Student: The target is an HPr family phosphocarrier protein from a Planctomycetota bacterium: MDERTEAERSARIVNTEGLHARPCHDVVSVALEYECEFRVACRGTQVDGRGVMTLMTLGAANGDELVLWARGEGAEELVERVARLVEAGFEQSA

The starting binder is a nanobody: EVQLVESGGGLVQAGGSLRLSCAASGFTISGNFVYWYRQAPGKEREWVAAILADGSTDYADSVKGRFTISRDNSKNTVYLQMNSLKPEDTAVYYCNVLRDTSPSTSENYWGQGTQVTVSS

Predicted complex (target, then binder):
């Protein structure tokens, strides 16, 4: 039996710029805190979520739905934290 | 080894200018996304500006129109030109690269930081 946690969560992009350089940095930085497989999908295209340039290739824009998937220790926390970033529009709290 | 070294910080009067440098070694900076962050005492680190591999740039609203990020590939260096400085710009400024080390992972590199102090 595979004991690794698996999690999936959807989140909609609300910031005008979409998944650009700083948002990708935020997502990958969170993912690197975990020892998880992490993937991000948009419009049927899935990419590895731990590579910043790879994540940029999704070209996800305002209004697009992201599907966040992770497997490993902390997978539920990882997808929830990323979903929160997406839903908050990647805004800095200061 | 990969290293980022910031320089150019100092004390400046409000309204003045400074240019920060981030010199990279151990990799070619032009193929990477490079970020400037800053952290004021007692505050969380905040993003300031980015320059992408293709040379396009982006800025935090608080610095837009005042700060300019640029890159000199021949010197493997990124700059942050800071104009019209305000006391609220006072912070330690950090150069950062989130560099893909494989198609499936990245490494996050930070410089040591350089202090910018803007007096009123």
């Amino acid at each position: 039996m595979d004991e690794r946690t698996e999690a999936e969560r959807s989140a909609r992009i609300v910031n005008t710029e979409g998944l650009h350089a700083r948002p990708c940095h935020d997502v990958v930085s969170v993912a690197l805190e975990y020892e998880c497989e992490f993937r991000v999908a948009c419009r049927g295209t899935q990419v590895d979520g731990r590579g910043v340039m790879t994540l940029m290739t999704l070209g996800a824009a305002n209004g697009d739905e992201l599907v966040l998937w992770a497997r490993g220790e902390g997978a539920e926390e990882l997808v929830e934290r990323v979903a929160r970033l997406v839903e908050a529009g990647f805004e800095q709290s200061a | 080894e990969v290293q980022l070294v910031e320089s150019g910080g100092g004390l400046v009067q409000a309204g003045g200018s400074l240019r920060l440098s981030c010199a990279a070694s151990g990799f070619t900076i032009s193929g990477n996304f490079v970020y400037w962050y800053r952290q004021a005492p007692g505050k969380e680190r905040e993003w300031v500006a980015a320059i992408l591999a293709d040379g396009s740039t982006d800025y935090a609203d608080s610095v837009k129109g005042r700060f300019t990020i640029s890159r000199d590939n021949s010197k493997n260096t990124v700059y942050l030109q800071m104009n019209s400085l305000k006391p609220e710009d006072t912070a330690v400024y950090y150069c950062n690269v989130l560099r893909d080390t494989s198609p499936s992972t990245s490494e996050n590199y930070w410089g040591q930081g350089t202090q910018v102090t803007v007096s009123s």

How does it sit?

Tutor: The structures, and whether each swap helps or hurts binding, are computed rather than measured. Numbering is sequential, not by an antibody scheme. The binder's Y35, Y37, N96 and L98 surround the target's helical H25. F33 in CDR1 lies against target V52, M53 and M56, while CDR3 hydrogen-bonds to the backbone around target R50 to M53.

Student: That is our first reference. What is the expected affinity change for D58->E with R99->Y?

Tutor: An increase. In CDR2, the longer E58 keeps the hydrogen bond to target H20, while CDR3 position 99 has no stable contact either way. Binder S104 meets target D48, but D100 loses its bonds to the target backbone. Neither swap can be credited alone, and both enter the reference.

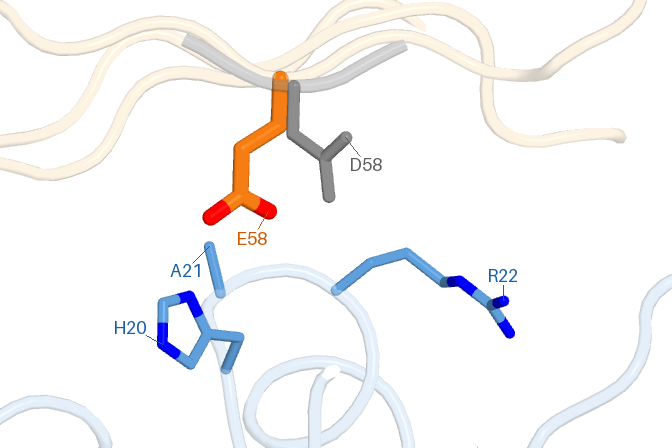
D58->E near target H20, A21 and R22, with the old side chain gray, the new orange and target residues blue. Each close-up shows one of several predicted models, with close polar atoms joined by dashes; some don't hold up in repeat predictions, and the text doesn't count them.

Student: Does the D100->E variant still hold onto the target as well?

Tutor: Yes, and even better, by prediction. D100 only rested against target M53. E100 also reaches target G51 and hydrogen-bonds to T54's side chain and backbone. The extra carbon probably brings the carboxylate within reach of these donors. This becomes the reference.

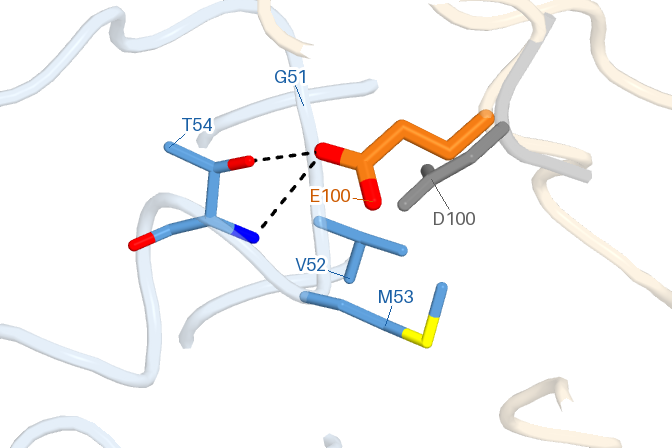
D100->E beside target G51 to T54.

Student: Predict the direction in which F33->Y with Y35->F shifts affinity.

Tutor: Downward; affinity likely drops, so the reference stays. Both CDR1 rings keep their packing, but F35 lacks the hydroxyl that bonded to target A21's backbone, and binder E100 lets go of target T54. That hydroxyl may matter, though this step doesn't isolate it.

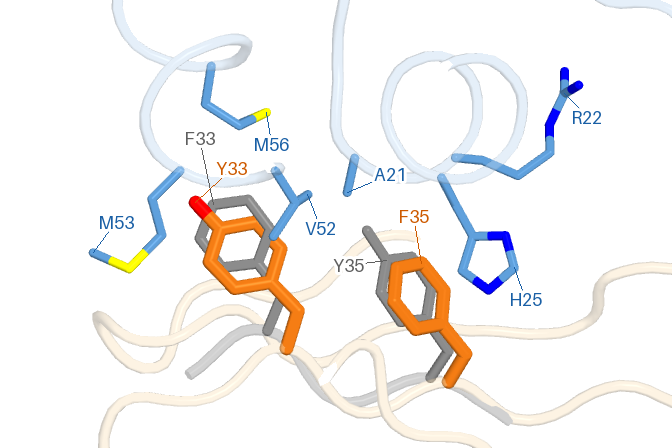
F33->Y and Y35->F near target A21, H25, V52, M53 and M56.

Student: True or false: A53->W would boost affinity.

Tutor: False; predicted affinity falls sharply. This CDR2 alanine only grazed target M53. Tryptophan packs against it, but binder E100 loses its bond to target T54's side chain. Perhaps the bulk disturbs the neighboring fit.

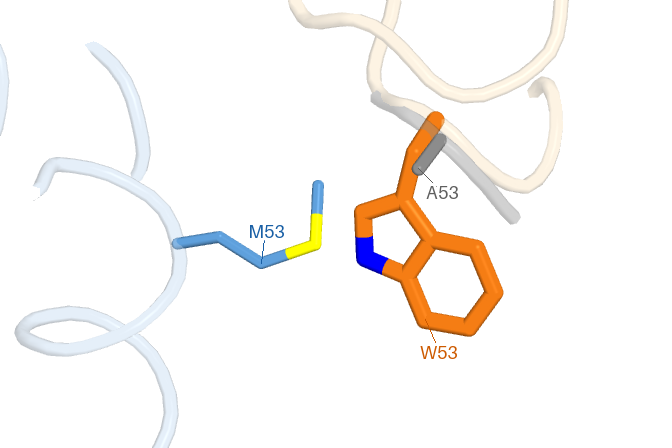
A53->W beside target M53.

Student: What change is expected from F33->Y with S106->D?

Tutor: A large decrease, with no reliable pose to inspect. In CDR3, S106 bonded to target R50's backbone. A larger, charged residue may fit poorly there, though Y33 could contribute.

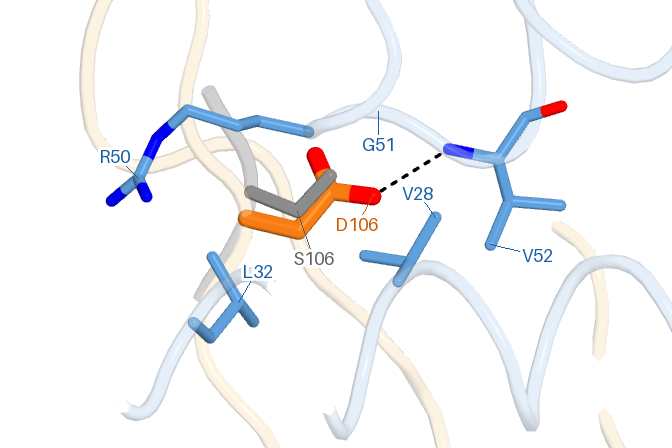
S106->D near target V28, L32 and R50.

Student: With E58->G and S106->T, does the binder hold on as well?

Tutor: No, far less well in the prediction, and its placement is uncertain. Glycine removes the side chain that bonded to target H20 and A21, while threonine's added methyl might crowd the backbone around target R50.

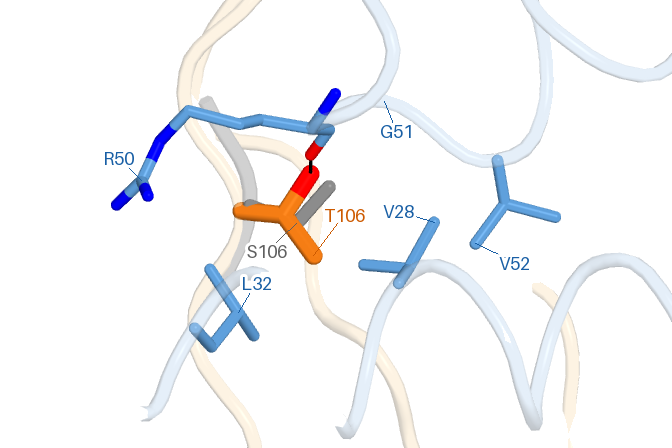
S106->T near target R50, G51 and V52.

Student: Which way does E100->P with S102->G shift affinity?

Tutor: Steeply downward, as modelled. Proline gives up E100's contacts with target G51, M53 and T54, and position 102 has no lasting contact before or after. Binder D61 also approaches the like-charged target E17. Losing the glutamate is a plausible cause, as is altered loop shape.

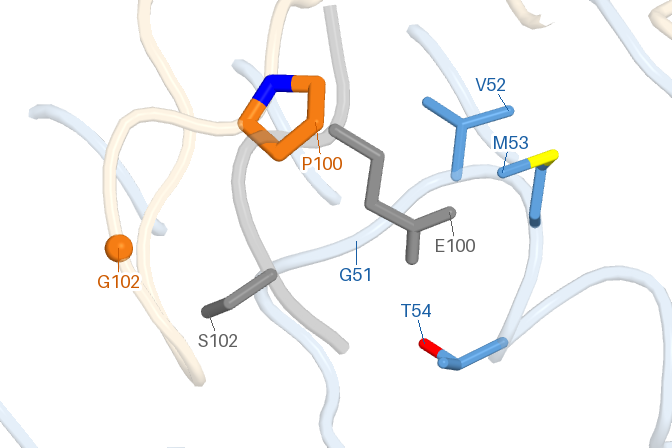
E100->P and S102->G with target G51 to T54.

Student: True or false: Y35->S with S104->H would raise affinity.

Tutor: False; computed affinity drops greatly. H104 in CDR3 gains a hydrogen bond to target D48, but S35 no longer reaches target A21 or H25. Binder F33 moves onto those residues and leaves target M53 and M56, apparently filling the vacancy.

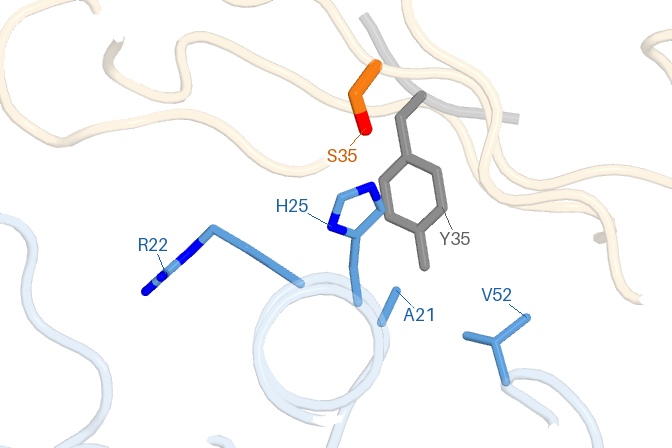
Y35->S near target A21, R22 and H25.

Student: What is the expected change for Y35->I alone?

Tutor: A large decrease. Isoleucine still touches target H25 but loses both packing and hydrogen bonding at A21, to which binder E58 also stops bonding. Hydrophobicity alone seems a poor substitute for tyrosine's reach and hydroxyl.

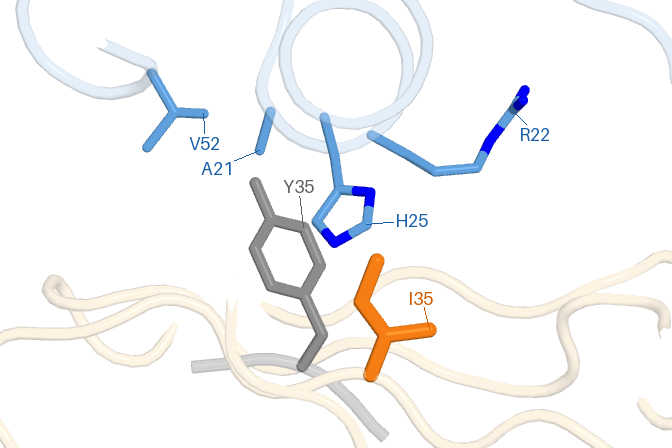
Y35->I near target A21, R22 and H25.

Student: Does the variant with P103->I and S106->G hold on as well?

Tutor: No, it is predicted to hold less well. Position 103 in CDR3 loses only glancing contacts, but G106 drops the bonds to target R50's backbone, and binder E100 releases target M53 and T54. Glycine may leave the loop too flexible.

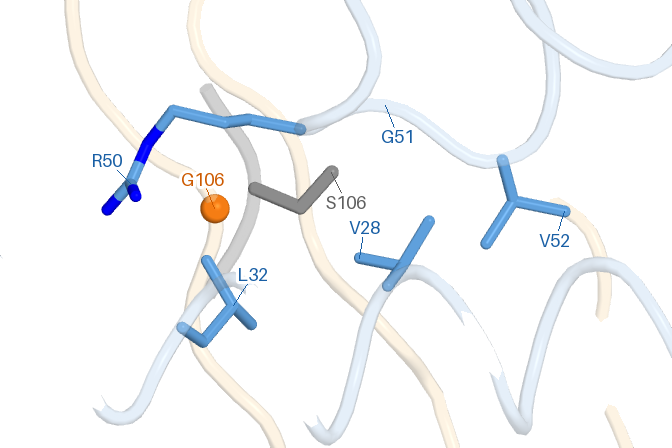
S106->G near target L32, R50 and G51.

Student: Predict the direction for P103->T with N108->S.

Tutor: Upward; affinity likely rises. T103 merely brushes target D48, and S108 target L32; their predecessors were similarly peripheral. Between them, however, binder S104 gains a backbone bond with target G51, and binder T105 bonds to target R50. The pair may let CDR3 settle closer, and both join the reference.

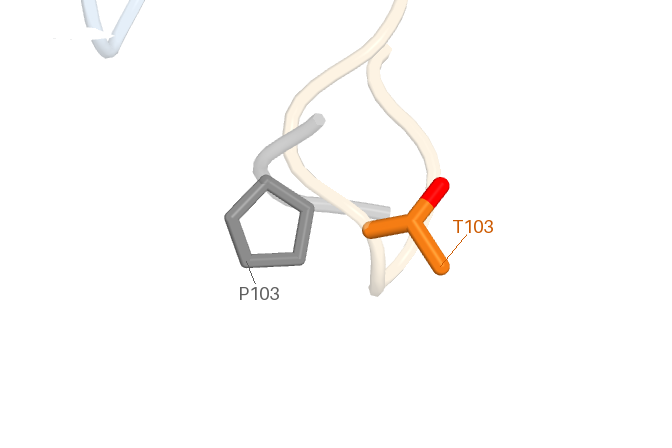
P103->T with the binders overlaid and no target residue near enough to draw.

Student: True or false: Y35->L with E100->Q would boost affinity.

Tutor: False; modelled affinity goes far down. Q100 keeps the glutamate's contacts, whereas L35 loses target A21, and the bonds from binder S104 and T105 vanish. The resemblance to Y35->I points toward position 35, but the lost charge may matter too.

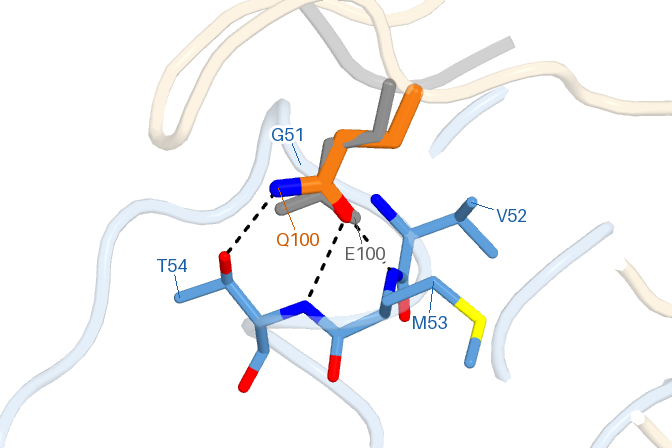
E100->Q beside target G51 to T54.

Student: What should we expect from F33->L with L98->H?

Tutor: A large predicted decrease. H98 in CDR3 keeps leucine's packing and adds hydrogen bonds to target H25 and S29, but L33 loses target M53 and M56. The cost could lie in that lost cover, or in burying a polar ring against target V28 and V52.

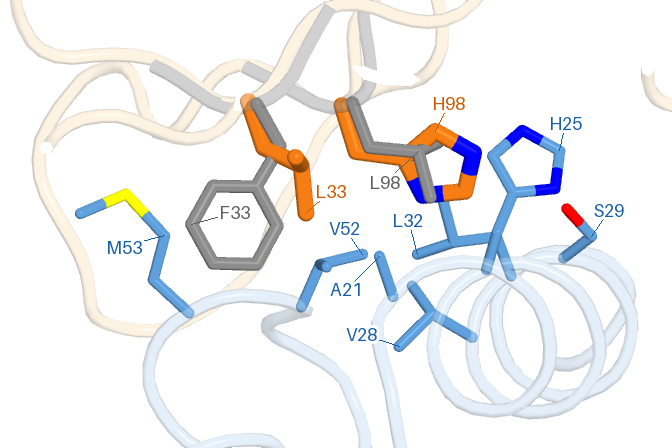
L98->H and F33->L near target H25, V28, S29, V52 and M53.

Student: Does the binder keep its hold with E100->F and S104->H?

Tutor: No, its computed hold is much weaker, and no dependable pose emerges. Phenylalanine cannot reproduce glutamate's hydrogen bonds to target V52, M53 and T54, and histidine might disturb the pairing with target G51.

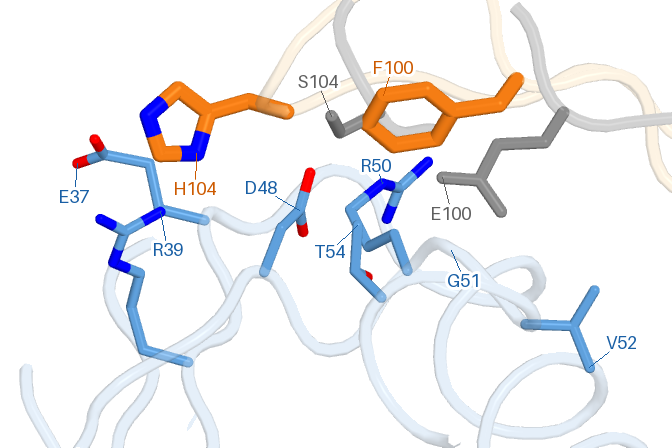
E100->F and S104->H near target D48, G51, V52 and T54.

Student: Where does F33->L with L52->Y send affinity?

Tutor: Likely far downward. Binder F33 covered target V52, M53 and M56, while L52 in CDR2 lay against target A21 and M56. Shrinking one and enlarging the other may spoil that fit, but the pose is too uncertain to tell.

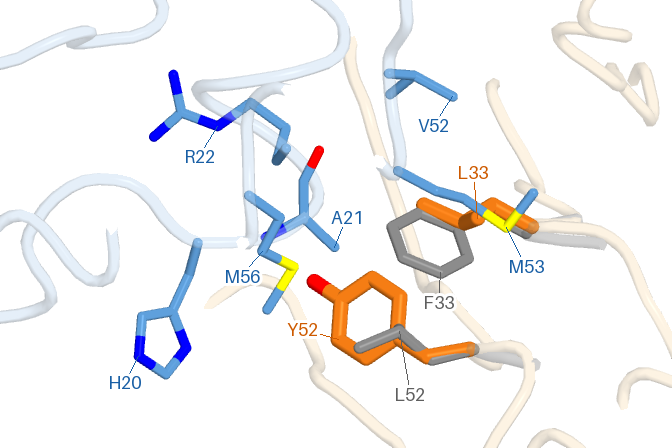
F33->L and L52->Y overlaid on the earlier pose, near target A21, V52, M53 and M56.

Student: True or false: E100->T with S106->V would improve affinity.

Tutor: False; predicted affinity plunges, leaving no trustworthy pose. Threonine is probably too short for glutamate's bonds around target T54, and valine puts a branched, nonpolar group where serine bonded to the backbone of target R50 and V52.

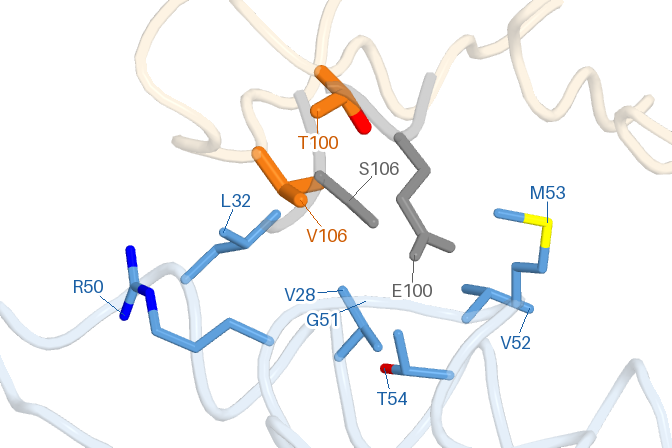
S106->V and E100->T near target R50 to T54.

Student: What is the expected change for N96->Q?

Tutor: A large decrease. N96 in CDR3 both touched and hydrogen-bonded to target H25. Glutamine offers the same amide on a longer arm, so the spacing seems strict, although there is no reliable structure to confirm it.

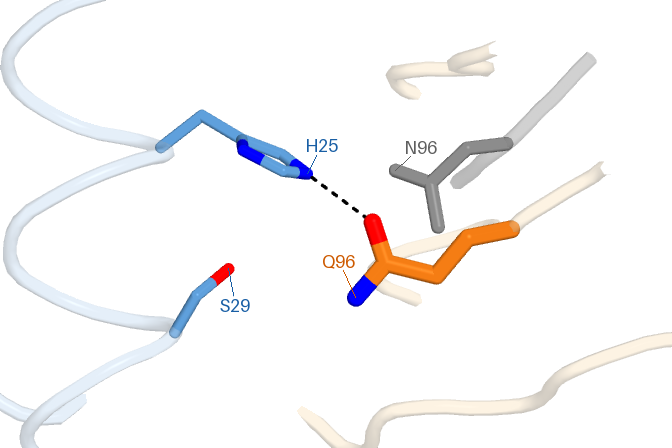
N96->Q near target H25 and S29.

Student: With E58->Y and S106->P, does it hold as well?

Tutor: No, much less well by prediction, and it finds no convincing placement. Tyrosine replaces the carboxylate bonded to target H20 and A21. Proline has neither a backbone NH nor a hydroxyl, which probably disrupts bonding around target R50.

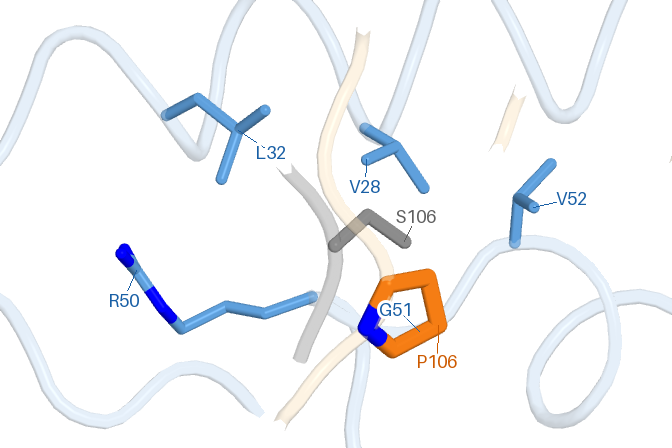
S106->P overlaid on the earlier pose, near target R50, G51 and V52.

Student: Which design comes out best overall?

Tutor: The one carrying D58->E, R99->Y, D100->E, P103->T and N108->S: EVQLVESGGGLVQAGGSLRLSCAASGFTISGNFVYWYRQAPGKEREWVAAILADGSTEYADSVKGRFTISRDNSKNTVYLQMNSLKPEDTAVYYCNVLYETSTSTSESYWGQGTQVTVSS

It is predicted to bind far better than the start, with moderate confidence in its interface.

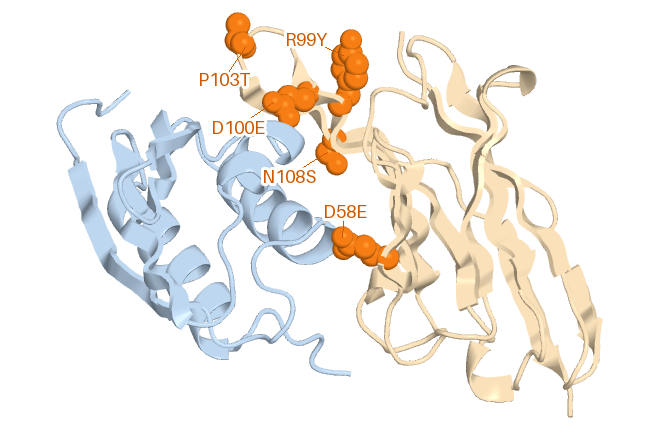
The final complex, with the target pale blue, the binder pale orange and changed side chains as orange spheres.

Student: So what does this target want from a binder?

Tutor: Around target H25, the predictions favor tyrosine at binder position 35, reaching target A21's backbone, and a short amide at 96. Hydrophobic F33, L52 and L98 cover the target's nonpolar patch, though they change only in paired swaps. Framework Y37 and W47 also make contact but are untested.

Along target R50 to T54, they favor hydrogen bonding from CDR3: glutamate's reach at 100, a small serine at 106, and a loop that lets S104 and T105 join in. Glutamate at 58 appears to suit target H20.

They disfavor small or aliphatic residues at binder position 35, tryptophan at 53 and extra length at 96. Every pair that replaces F33, E100 or S106 also fares worse, so avoid trading these established contacts for new ones elsewhere.